The target is a DUF4219 domain-containing protein from Amygdaloideae, possibly just one domain of it. The site is a patch of helices and neighbouring loops that mixes hydrophobic and charged side chains, and the binder is a nanobody. Every structure and binding outcome here is computed, not measured.

Target sequence: MTDTVVPSLIVHKLLNQNNYEVWSSRVKTYLLAKDLWDIVEATTEPPKREDGEVEYKAWRKSNAEALHFIRISCGEDTFSFIRGTSTAKVAWDILAEKLKPAEASQATGTGMCTFALSI

Starting nanobody, numbered sequentially along the chain: QVQLQESGGGLVQPGGSLRLSCSASGSISSDYLVGWYRQALGKQRELVANIASDGGAAYIDSVKGRFTISRDNAKNMVYLQMNSLKPEDTAVYFCNAVNVQATGGGSPKFYWGQGTQVTVSS

Co-folded model of the target and the binder:
Amino acid sequence: MTDTVVPSLIVHKLLNQNNYEVWSSRVKTYLLAKDLWDIVEATTEPPKREDGEVEYKAWRKSNAEALHFIRISCGEDTFSFIRGTSTAKVAWDILAEKLKPAEASQATGTGMCTFALSI
Amino acid sequence: QVQLQESGGGLVQPGGSLRLSCSASGSISSDYLVGWYRQALGKQRELVANIASDGGAAYIDSVKGRFTISRDNAKNMVYLQMNSLKPEDTAVYFCNAVNVQATGGGSPKFYWGQGTQVTVSS
């Protein structure tokens, strides 16, 4: 953790079942300003320590900062959705799936489908 | 790969109870967040409840105190006990699972069941 963060100054309300769109827009803007959004949108495997100590520690710090802000921006019930996560990307993607009402094609399709992730 | 199958839906009068079951192929025990969603006719699908592998559970406000989610990791089963049912609980209920420990480069994979109908009629 690299700074003291007061979520209400940034997100206005903690994440709940009703405010995902506004909450996510504000969190994204904050993480962009802190140069942390790339961690959340990462499409490649995180660096490993054996691949380079400097890159690994830089990633670990950025991931911890992003994940921390996401966690403290969640209300008590929504935090439980991400309690076991270790990366900001996985935490973010779980919150989007659980709370973003318009993204699941299963809500309107002929059956329930899992979105395939080919990475 | 995980396949999910729901059972236990049906028709019930207001105030009644149902217990939904979700069986999973393969092990979903230690790394998976499992939950229930529902979709009423003409509405978007909504989250109902989630349970982590350690038993920690969370619910949306409209079902707190009436619904209880539980899991049996040895049997790869997750249950939703629904008490004091109301007509507004009428929906197709879906089981869902996601690996919270996934660390690959892509988004985590979410697995869905086919759904089971719950109808609460006055």
């Amino acid at each position: 953790m690299t700074d003291t963060v007061v979520p209400s100054l940034i997100v206005h309300k903690l994440l709940n079942q009703n405010n995902y769109e506004v909450w996510s827009s504000r969190v994204k803007t904050y993480l962009l300003a802190k140069d942390l959004w790339d961690i959340v949108e990462a499409t490649t495997e995180p660096p490993k320590r054996e691949d380079g100590e400097v890159e690994y520690k830089a990633w670990r710090k950025s991931n911890a900062e992003a994940l921390h802000f996401i966690r403290i921006s969640c209300g008590e019930d929504t935090f439980s959705f991400i309690r076991g996560t270790s990366t900001a990307k996985v935490a973010w993607d779980i919150l989007a799936e659980k709370l973003k009402p318009a993204e699941a094609s299963q809500a309107t399709g002929t059956g329930m489908c899992t979105f395939a992730l080919s990475i | 790969q995980v396949q999910l199958q729901e059972s236990g839906g049906g028709l019930v009068q207001p105030g009644g109870s149902l217990r939904l079951s979700c069986s999973a192929s393969g092990s979903i025990s230690s790394d998976y967040l499992v939950g229930w969603y529902r979709q009423a006719l003409g509405k978007q699908r909504e989250l109902v409840a989630n349970i982590a592998s350690d038993g920690g559970a969370a619910y949306i406000d409209s079902v707190k105190g009436r619904f209880t989610i539980s899991r049996d990791n040895a049997k790869n089963m997750v249950y939703l006990q629904m008490n004091s049912l109301k007509p507004e609980d009428t929906a197709v209920y879906f089981c869902n699972a996601v690996n919270v420990q996934a660390t690959g480069g892509g988004s985590p994979k979410f697995y869905w069941g086919q759904g089971t109908q719950v109808t609460v009629s006055s």

Each design makes swaps in the best design so far and is compared with it.

Problem: Does A58T, in CDR2, weaken predicted binding?

Solution: No, it strengthens it, and the swap is kept. Threonine rests against target D77 as alanine did, and its extra bulk may fit the surface better. The pose also shifts, bringing binder P108 against target V90, so the benefit need not be local.

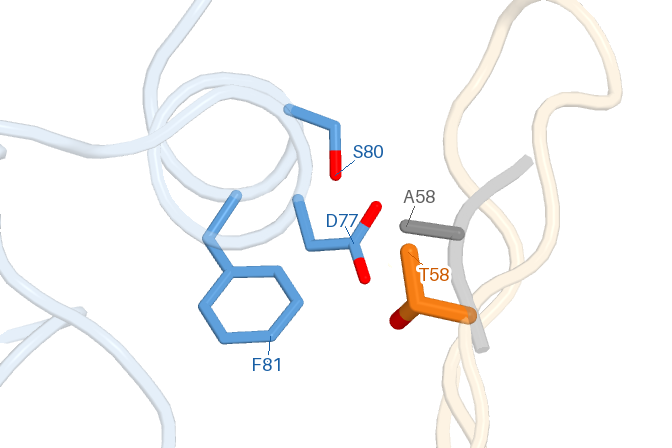
A58T beside target D77, S80 and F81, with the old side chain gray, the new one orange and target residues blue. Dashes in these pictures mark polar contacts in a single prediction; a bond that most other predictions lack is treated as absent in the text.

Problem: Before we order N50Y in CDR2 with P108Y and F110K in CDR3, do they hurt predicted binding?

Solution: Yes, it suffers badly, and no reliable pose emerges. Binder N50 had hydrogen-bonded to target K98, P108 lay on target V90 and D93, and F110 on target I94 and E97. Crowding or lost packing could be responsible, but no swap can be singled out.

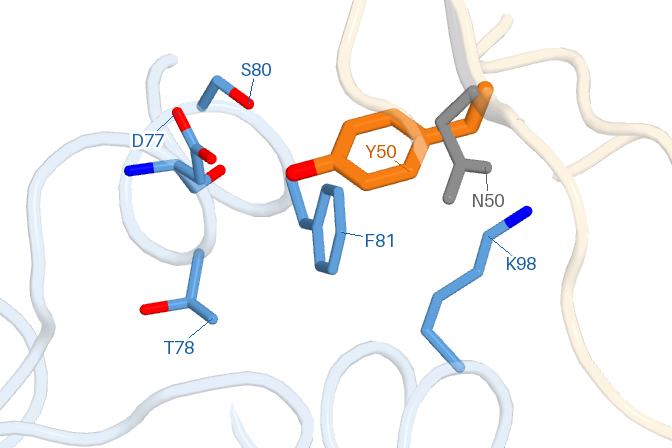
N50Y laid onto the earlier pose, near target D77, S80, F81 and K98.

Problem: Assume L33S in CDR1 and F110Y in CDR3 are introduced. Is binding predicted to drop?

Solution: Yes, sharply, and the pose becomes uncertain. Binder L33 had nestled against target F81 and K98, a surface that small, polar serine probably covers poorly. The added hydroxyl at binder 110 may also matter.

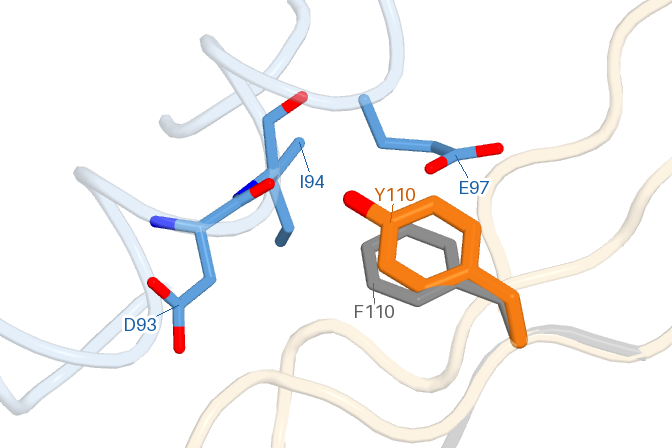
F110Y laid onto the earlier pose, near target D93, I94 and E97.

Problem: Do G56Y in CDR2 and V100T and A102P in CDR3 weaken predicted binding?

Solution: No, they strengthen it, and all three carry forward. Where glycine made no lasting contact, binder Y56 hydrogen-bonds to target E76 and D77 and leans on target S80. Binder T100 keeps valine's contact with target I94 while trading target G84 for T85, and binder P102 settles onto target V90, which alanine only grazed. Any of these could contribute.

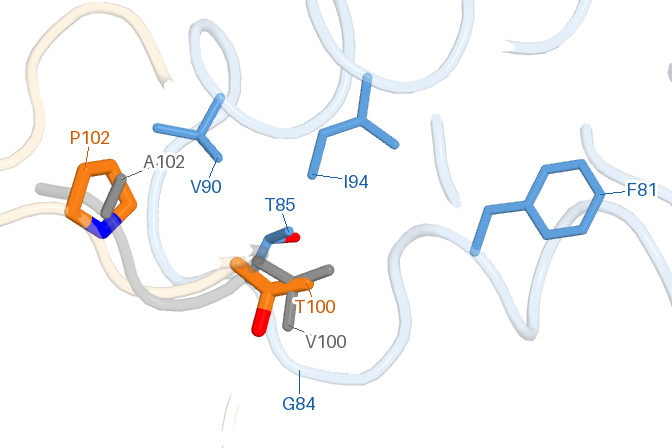
V100T and A102P with target F81, G84, T85, V90 and I94.

Problem: Before we order T58S in CDR2 with V98L and S107N in CDR3, do they hurt predicted binding?

Solution: Yes, severely, and the model cannot place the binder with confidence. Binder T58 had touched target D77, V98 sat on target I94, and S107 hydrogen-bonded to target K89. These modest changes of shape may together spoil a close fit.

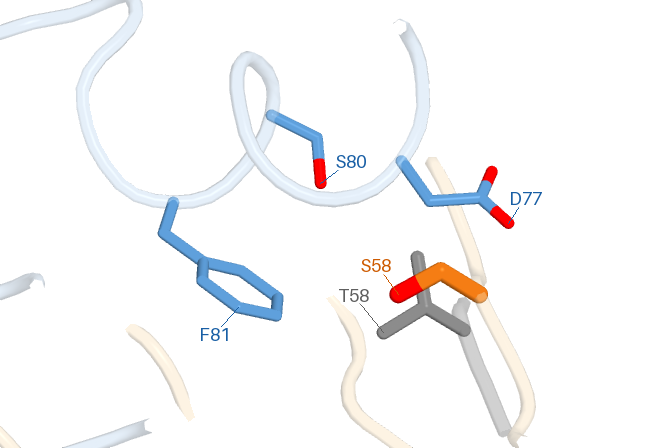
T58S with target D77, S80 and F81.

Problem: Assume L33F in CDR1 and T58K in CDR2 are introduced. Is binding predicted to drop?

Solution: Yes, steeply, with no dependable pose. Phenylalanine might stack on target F81 and lysine might pair with target D77, but both are larger than the residues that lay there and may not fit.

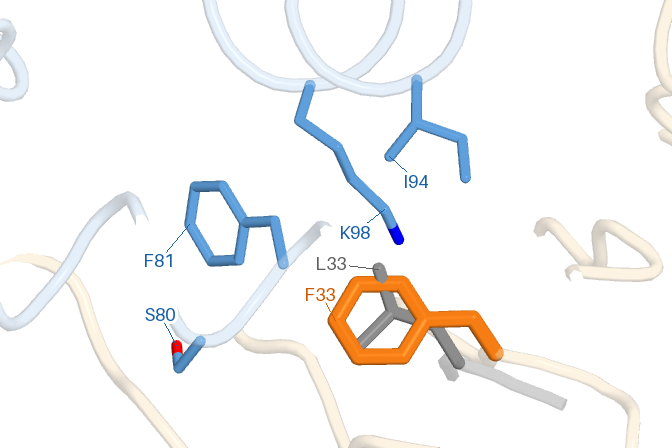
L33F with target S80, F81, I94 and K98.

Problem: Do V34I in CDR1, D54N in CDR2 and G106Y in CDR3 weaken predicted binding?

Solution: Yes, greatly, leaving the pose unresolved. Binder V34 and G106 had only brushed the target, whereas D54 formed a salt bridge with target R83. Neutral asparagine cannot keep that pairing, making it a plausible but unproven cause.

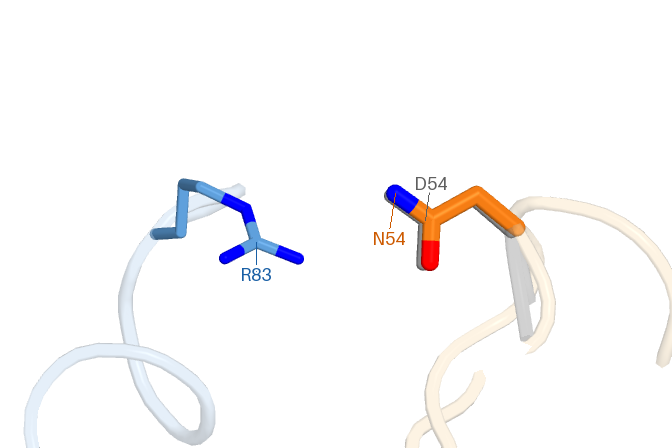
D54N laid onto the earlier pose, near target R83.

Problem: Before we order T58I in CDR2 with P102H and P108Y in CDR3, do they hurt predicted binding?

Solution: Yes, badly. In a shifted pose, binder I58 moves from target D77 to S80 and F81, H102 loosens the contact with target V90, and Y108 touches what proline did. Binder Y56 loses its hydrogen bonds to target E76 and D77, which may be part of the cost.

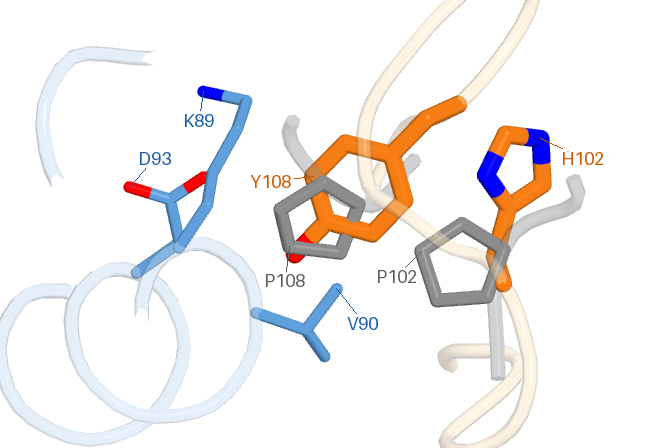
P108Y and P102H with target K89, V90 and D93, the old binder laid onto the new pose.

Problem: Assume F110N is introduced in CDR3. Is binding predicted to drop?

Solution: Yes, by a lot. Asparagine gains a hydrogen bond to target E97 but gives up the ring's contact with target I94, and binder N50 stops packing against target K98. For this side chain, the new bond apparently does not repay the losses.

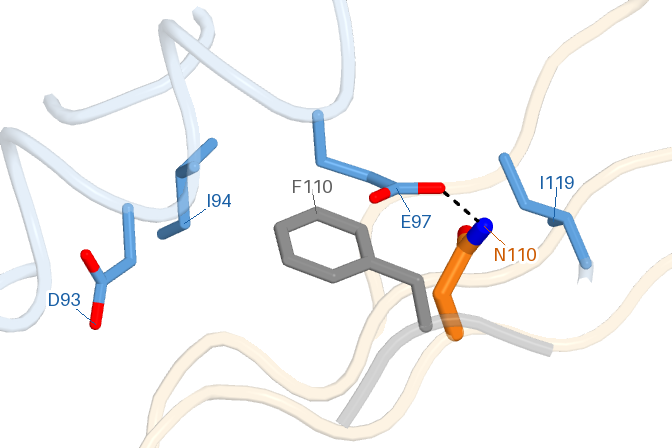
F110N with target D93, I94, E97 and I119.

Problem: Do L33Y in CDR1 and Q101S in CDR3 weaken predicted binding?

Solution: Yes, drastically, and no convincing pose remains. Tyrosine may crowd leucine's place by target F81 and K98. Serine may be too short for glutamine's hydrogen bonds to target S86 and the backbone of target G84.

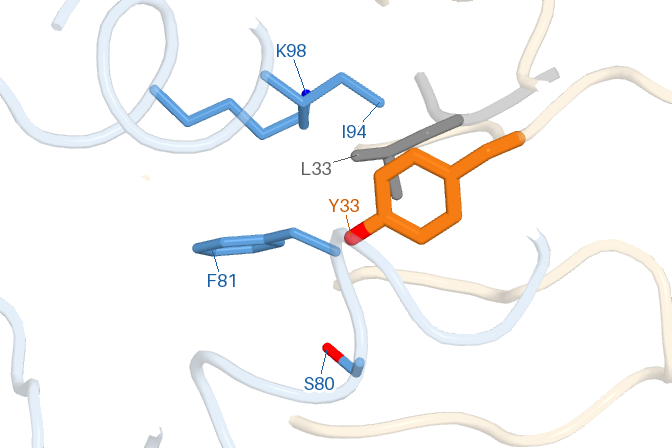
L33Y with target S80, F81, I94 and K98.

Problem: Before we order P108M in CDR3, does it hurt predicted binding?

Solution: Yes, heavily. Methionine keeps proline's contacts with target V90 and D93 and adds target I94, while binder Y56 loses its hydrogen bond to target E76. The contacts hardly explain so large a fall; proline's rigidity may help shape the loop.

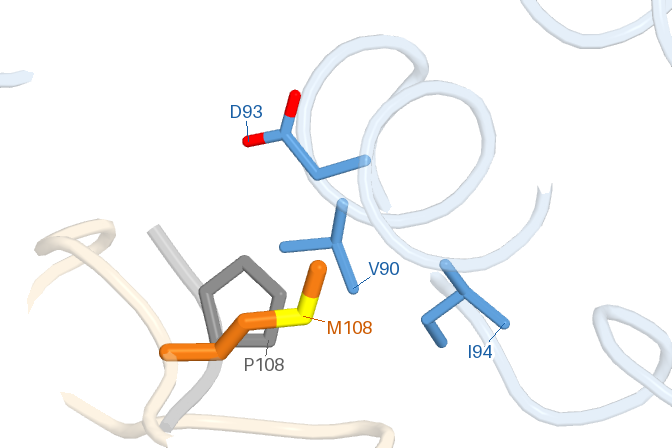
P108M with target V90, D93 and I94.

Problem: Assume Y59F in CDR2 and F110S in CDR3 are introduced. Is binding predicted to drop?

Solution: No, it stays about level, and neither swap is kept. Binder 59 remains at the fringe near target Q17. Serine, like asparagine, trades target I94 for a hydrogen bond to target E97, but here the pose shifts and binder Y37 and L47 gain contacts. These may compensate, so a ring at binder 110 is not always needed.

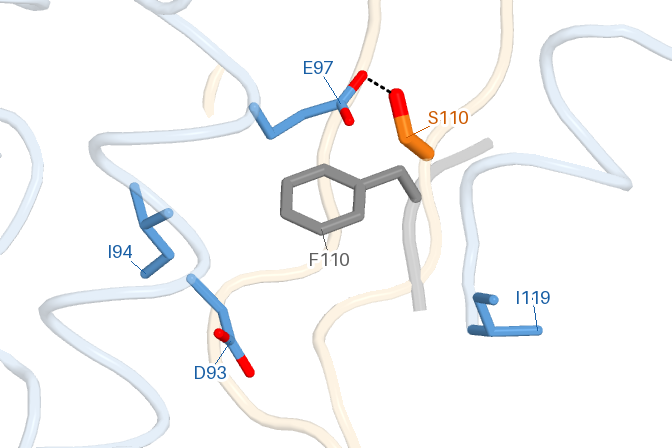
F110S with target D93, I94, E97 and I119.

Problem: Does D54Q, in CDR2, weaken predicted binding?

Solution: Yes, greatly. The salt bridge to target R83 disappears, glutamine finds no stable partner, and binder Y56 loses its hydrogen bonds to target E76 and D77. Together with the design containing D54N, this suggests that the negative charge anchors CDR2.

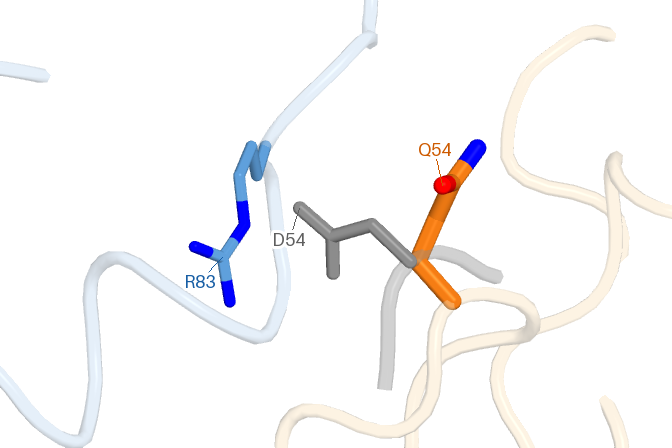
D54Q with target R83.

Problem: Before we order P102T and S107G in CDR3, do they hurt predicted binding?

Solution: No, they are essentially neutral and are left behind. Threonine takes over proline's contact with target V90, while glycine drops serine's hydrogen bond to target K89. A new backbone hydrogen bond from binder G105 to target E45 may offset that.

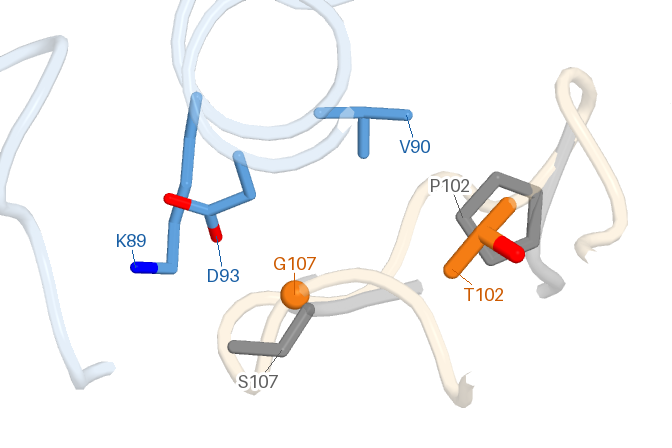
P102T and S107G with target K89, V90 and D93.

Problem: Assume S53G in CDR2 and N96Q in CDR3 are introduced. Is binding predicted to drop?

Solution: No, it is predicted to rise, and both swaps stay. Glutamine, one carbon longer than asparagine, keeps the hydrogen bond to target K98 and also reaches target E97. Binder T100 gains a bond to the backbone of target G84. Binder 53 has no lasting contact either way, but glycine could alter its loop, so the credit remains undivided.

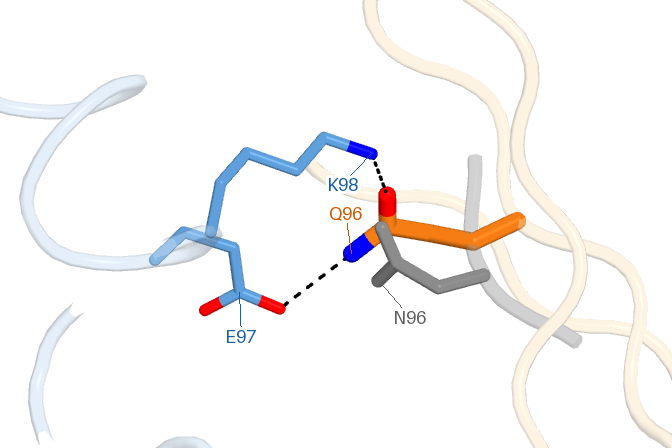
N96Q with target E97 and K98.

Problem: Do V98L, G104Y and S107T, all in CDR3, weaken predicted binding?

Solution: Yes, greatly. Binder L98 extends beyond target I94 to E97, Y104 comes to rest on target P46, and T107 stays peripheral. Yet binder T100 lets go of target G84, perhaps because the added bulk displaces the loop.

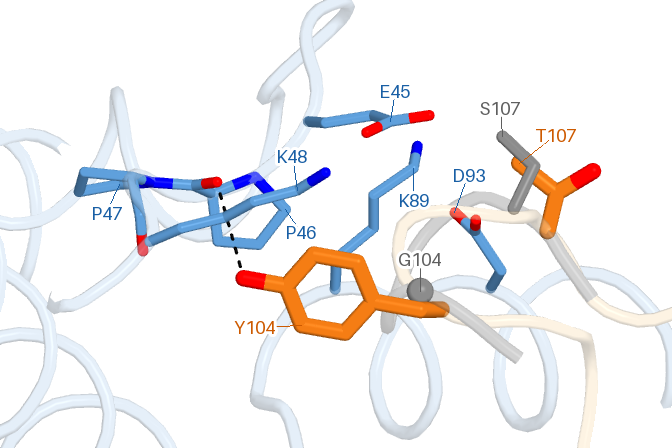
G104Y and S107T with target E45, P46, K89 and D93.

Problem: Before we order Q101N in CDR3, does it hurt predicted binding?

Solution: No, it is about neutral and is not adopted. The shorter amide still bonds to target S86 but misses the backbone of target G84, as binder T100 now does too. A new backbone hydrogen bond from binder G105 to target T87 may compensate.

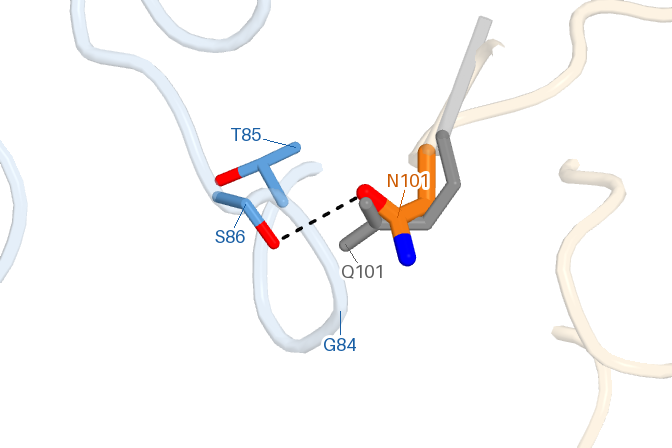
Q101N with target G84, T85 and S86.

Problem: Assume L33I in CDR1, Y56E in CDR2 and S107Y in CDR3 are introduced. Is binding predicted to drop?

Solution: Yes, sharply. The pose shifts, and binder I33 keeps target F81 but loses target K98. Binder E56 abandons target E76 and D77, which likely repel it, for a salt bridge with target R83. Binder Y107 gains contact with target D93, but the additions apparently fall short of the losses.

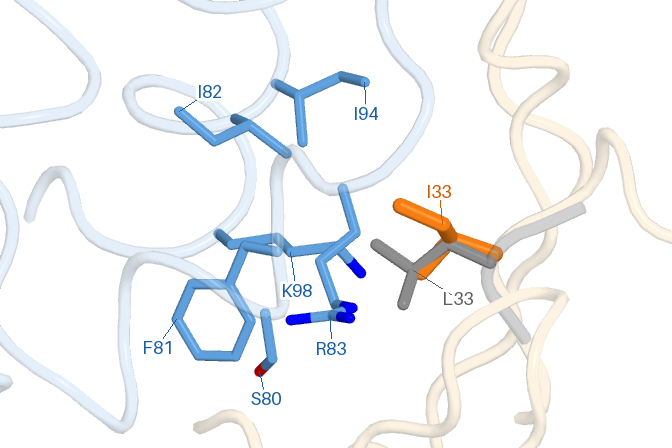
L33I with target S80, F81, R83, I94 and K98.

The best design overall carries S53G, G56Y, A58T, N96Q, V100T and A102P. It has a confidently modelled interface and is predicted to bind far better than the starting nanobody.

Its sequence: QVQLQESGGGLVQPGGSLRLSCSASGSISSDYLVGWYRQALGKQRELVANIAGDGYATYIDSVKGRFTISRDNAKNMVYLQMNSLKPEDTAVYFCQAVNTQPTGGGSPKFYWGQGTQVTVSS

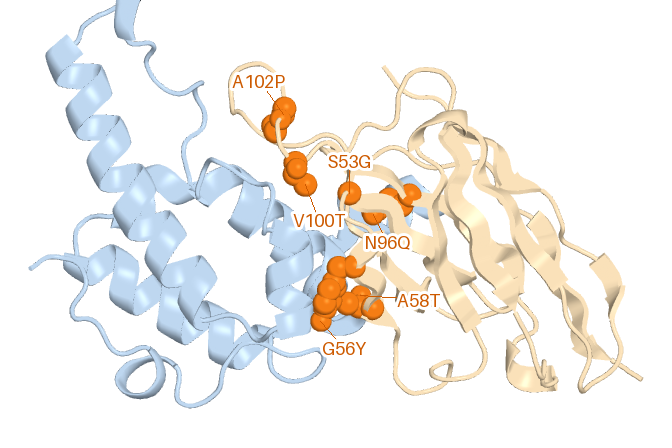
The final complex, target pale blue and binder pale orange, with side chains that differ from the start as orange spheres.

The predictions favor a binder that covers target F81 and I94 while pairing with the charges around them. In CDR2, that means aspartate at 54 for target R83, tyrosine at 56 for target E76 and D77, and threonine at 58 against target D77 and F81. Binder L33 and N50 flank target F81 and K98, and glutamine at 96 links target E97 and K98.

In CDR3, they favor compact V98 and T100 on target I94, an amide at 101 for target S86, a small residue at 102 on target V90, and proline at 108. Phenylalanine suits 110, although serine is tolerated alongside Y59F.

The clearest swaps to avoid are D54Q, P108M and F110N, each costly alone. Every design that replaces binder L33 or T58 also fares far worse, though always with other swaps present. Extra bulk or a new contact does not by itself improve the prediction.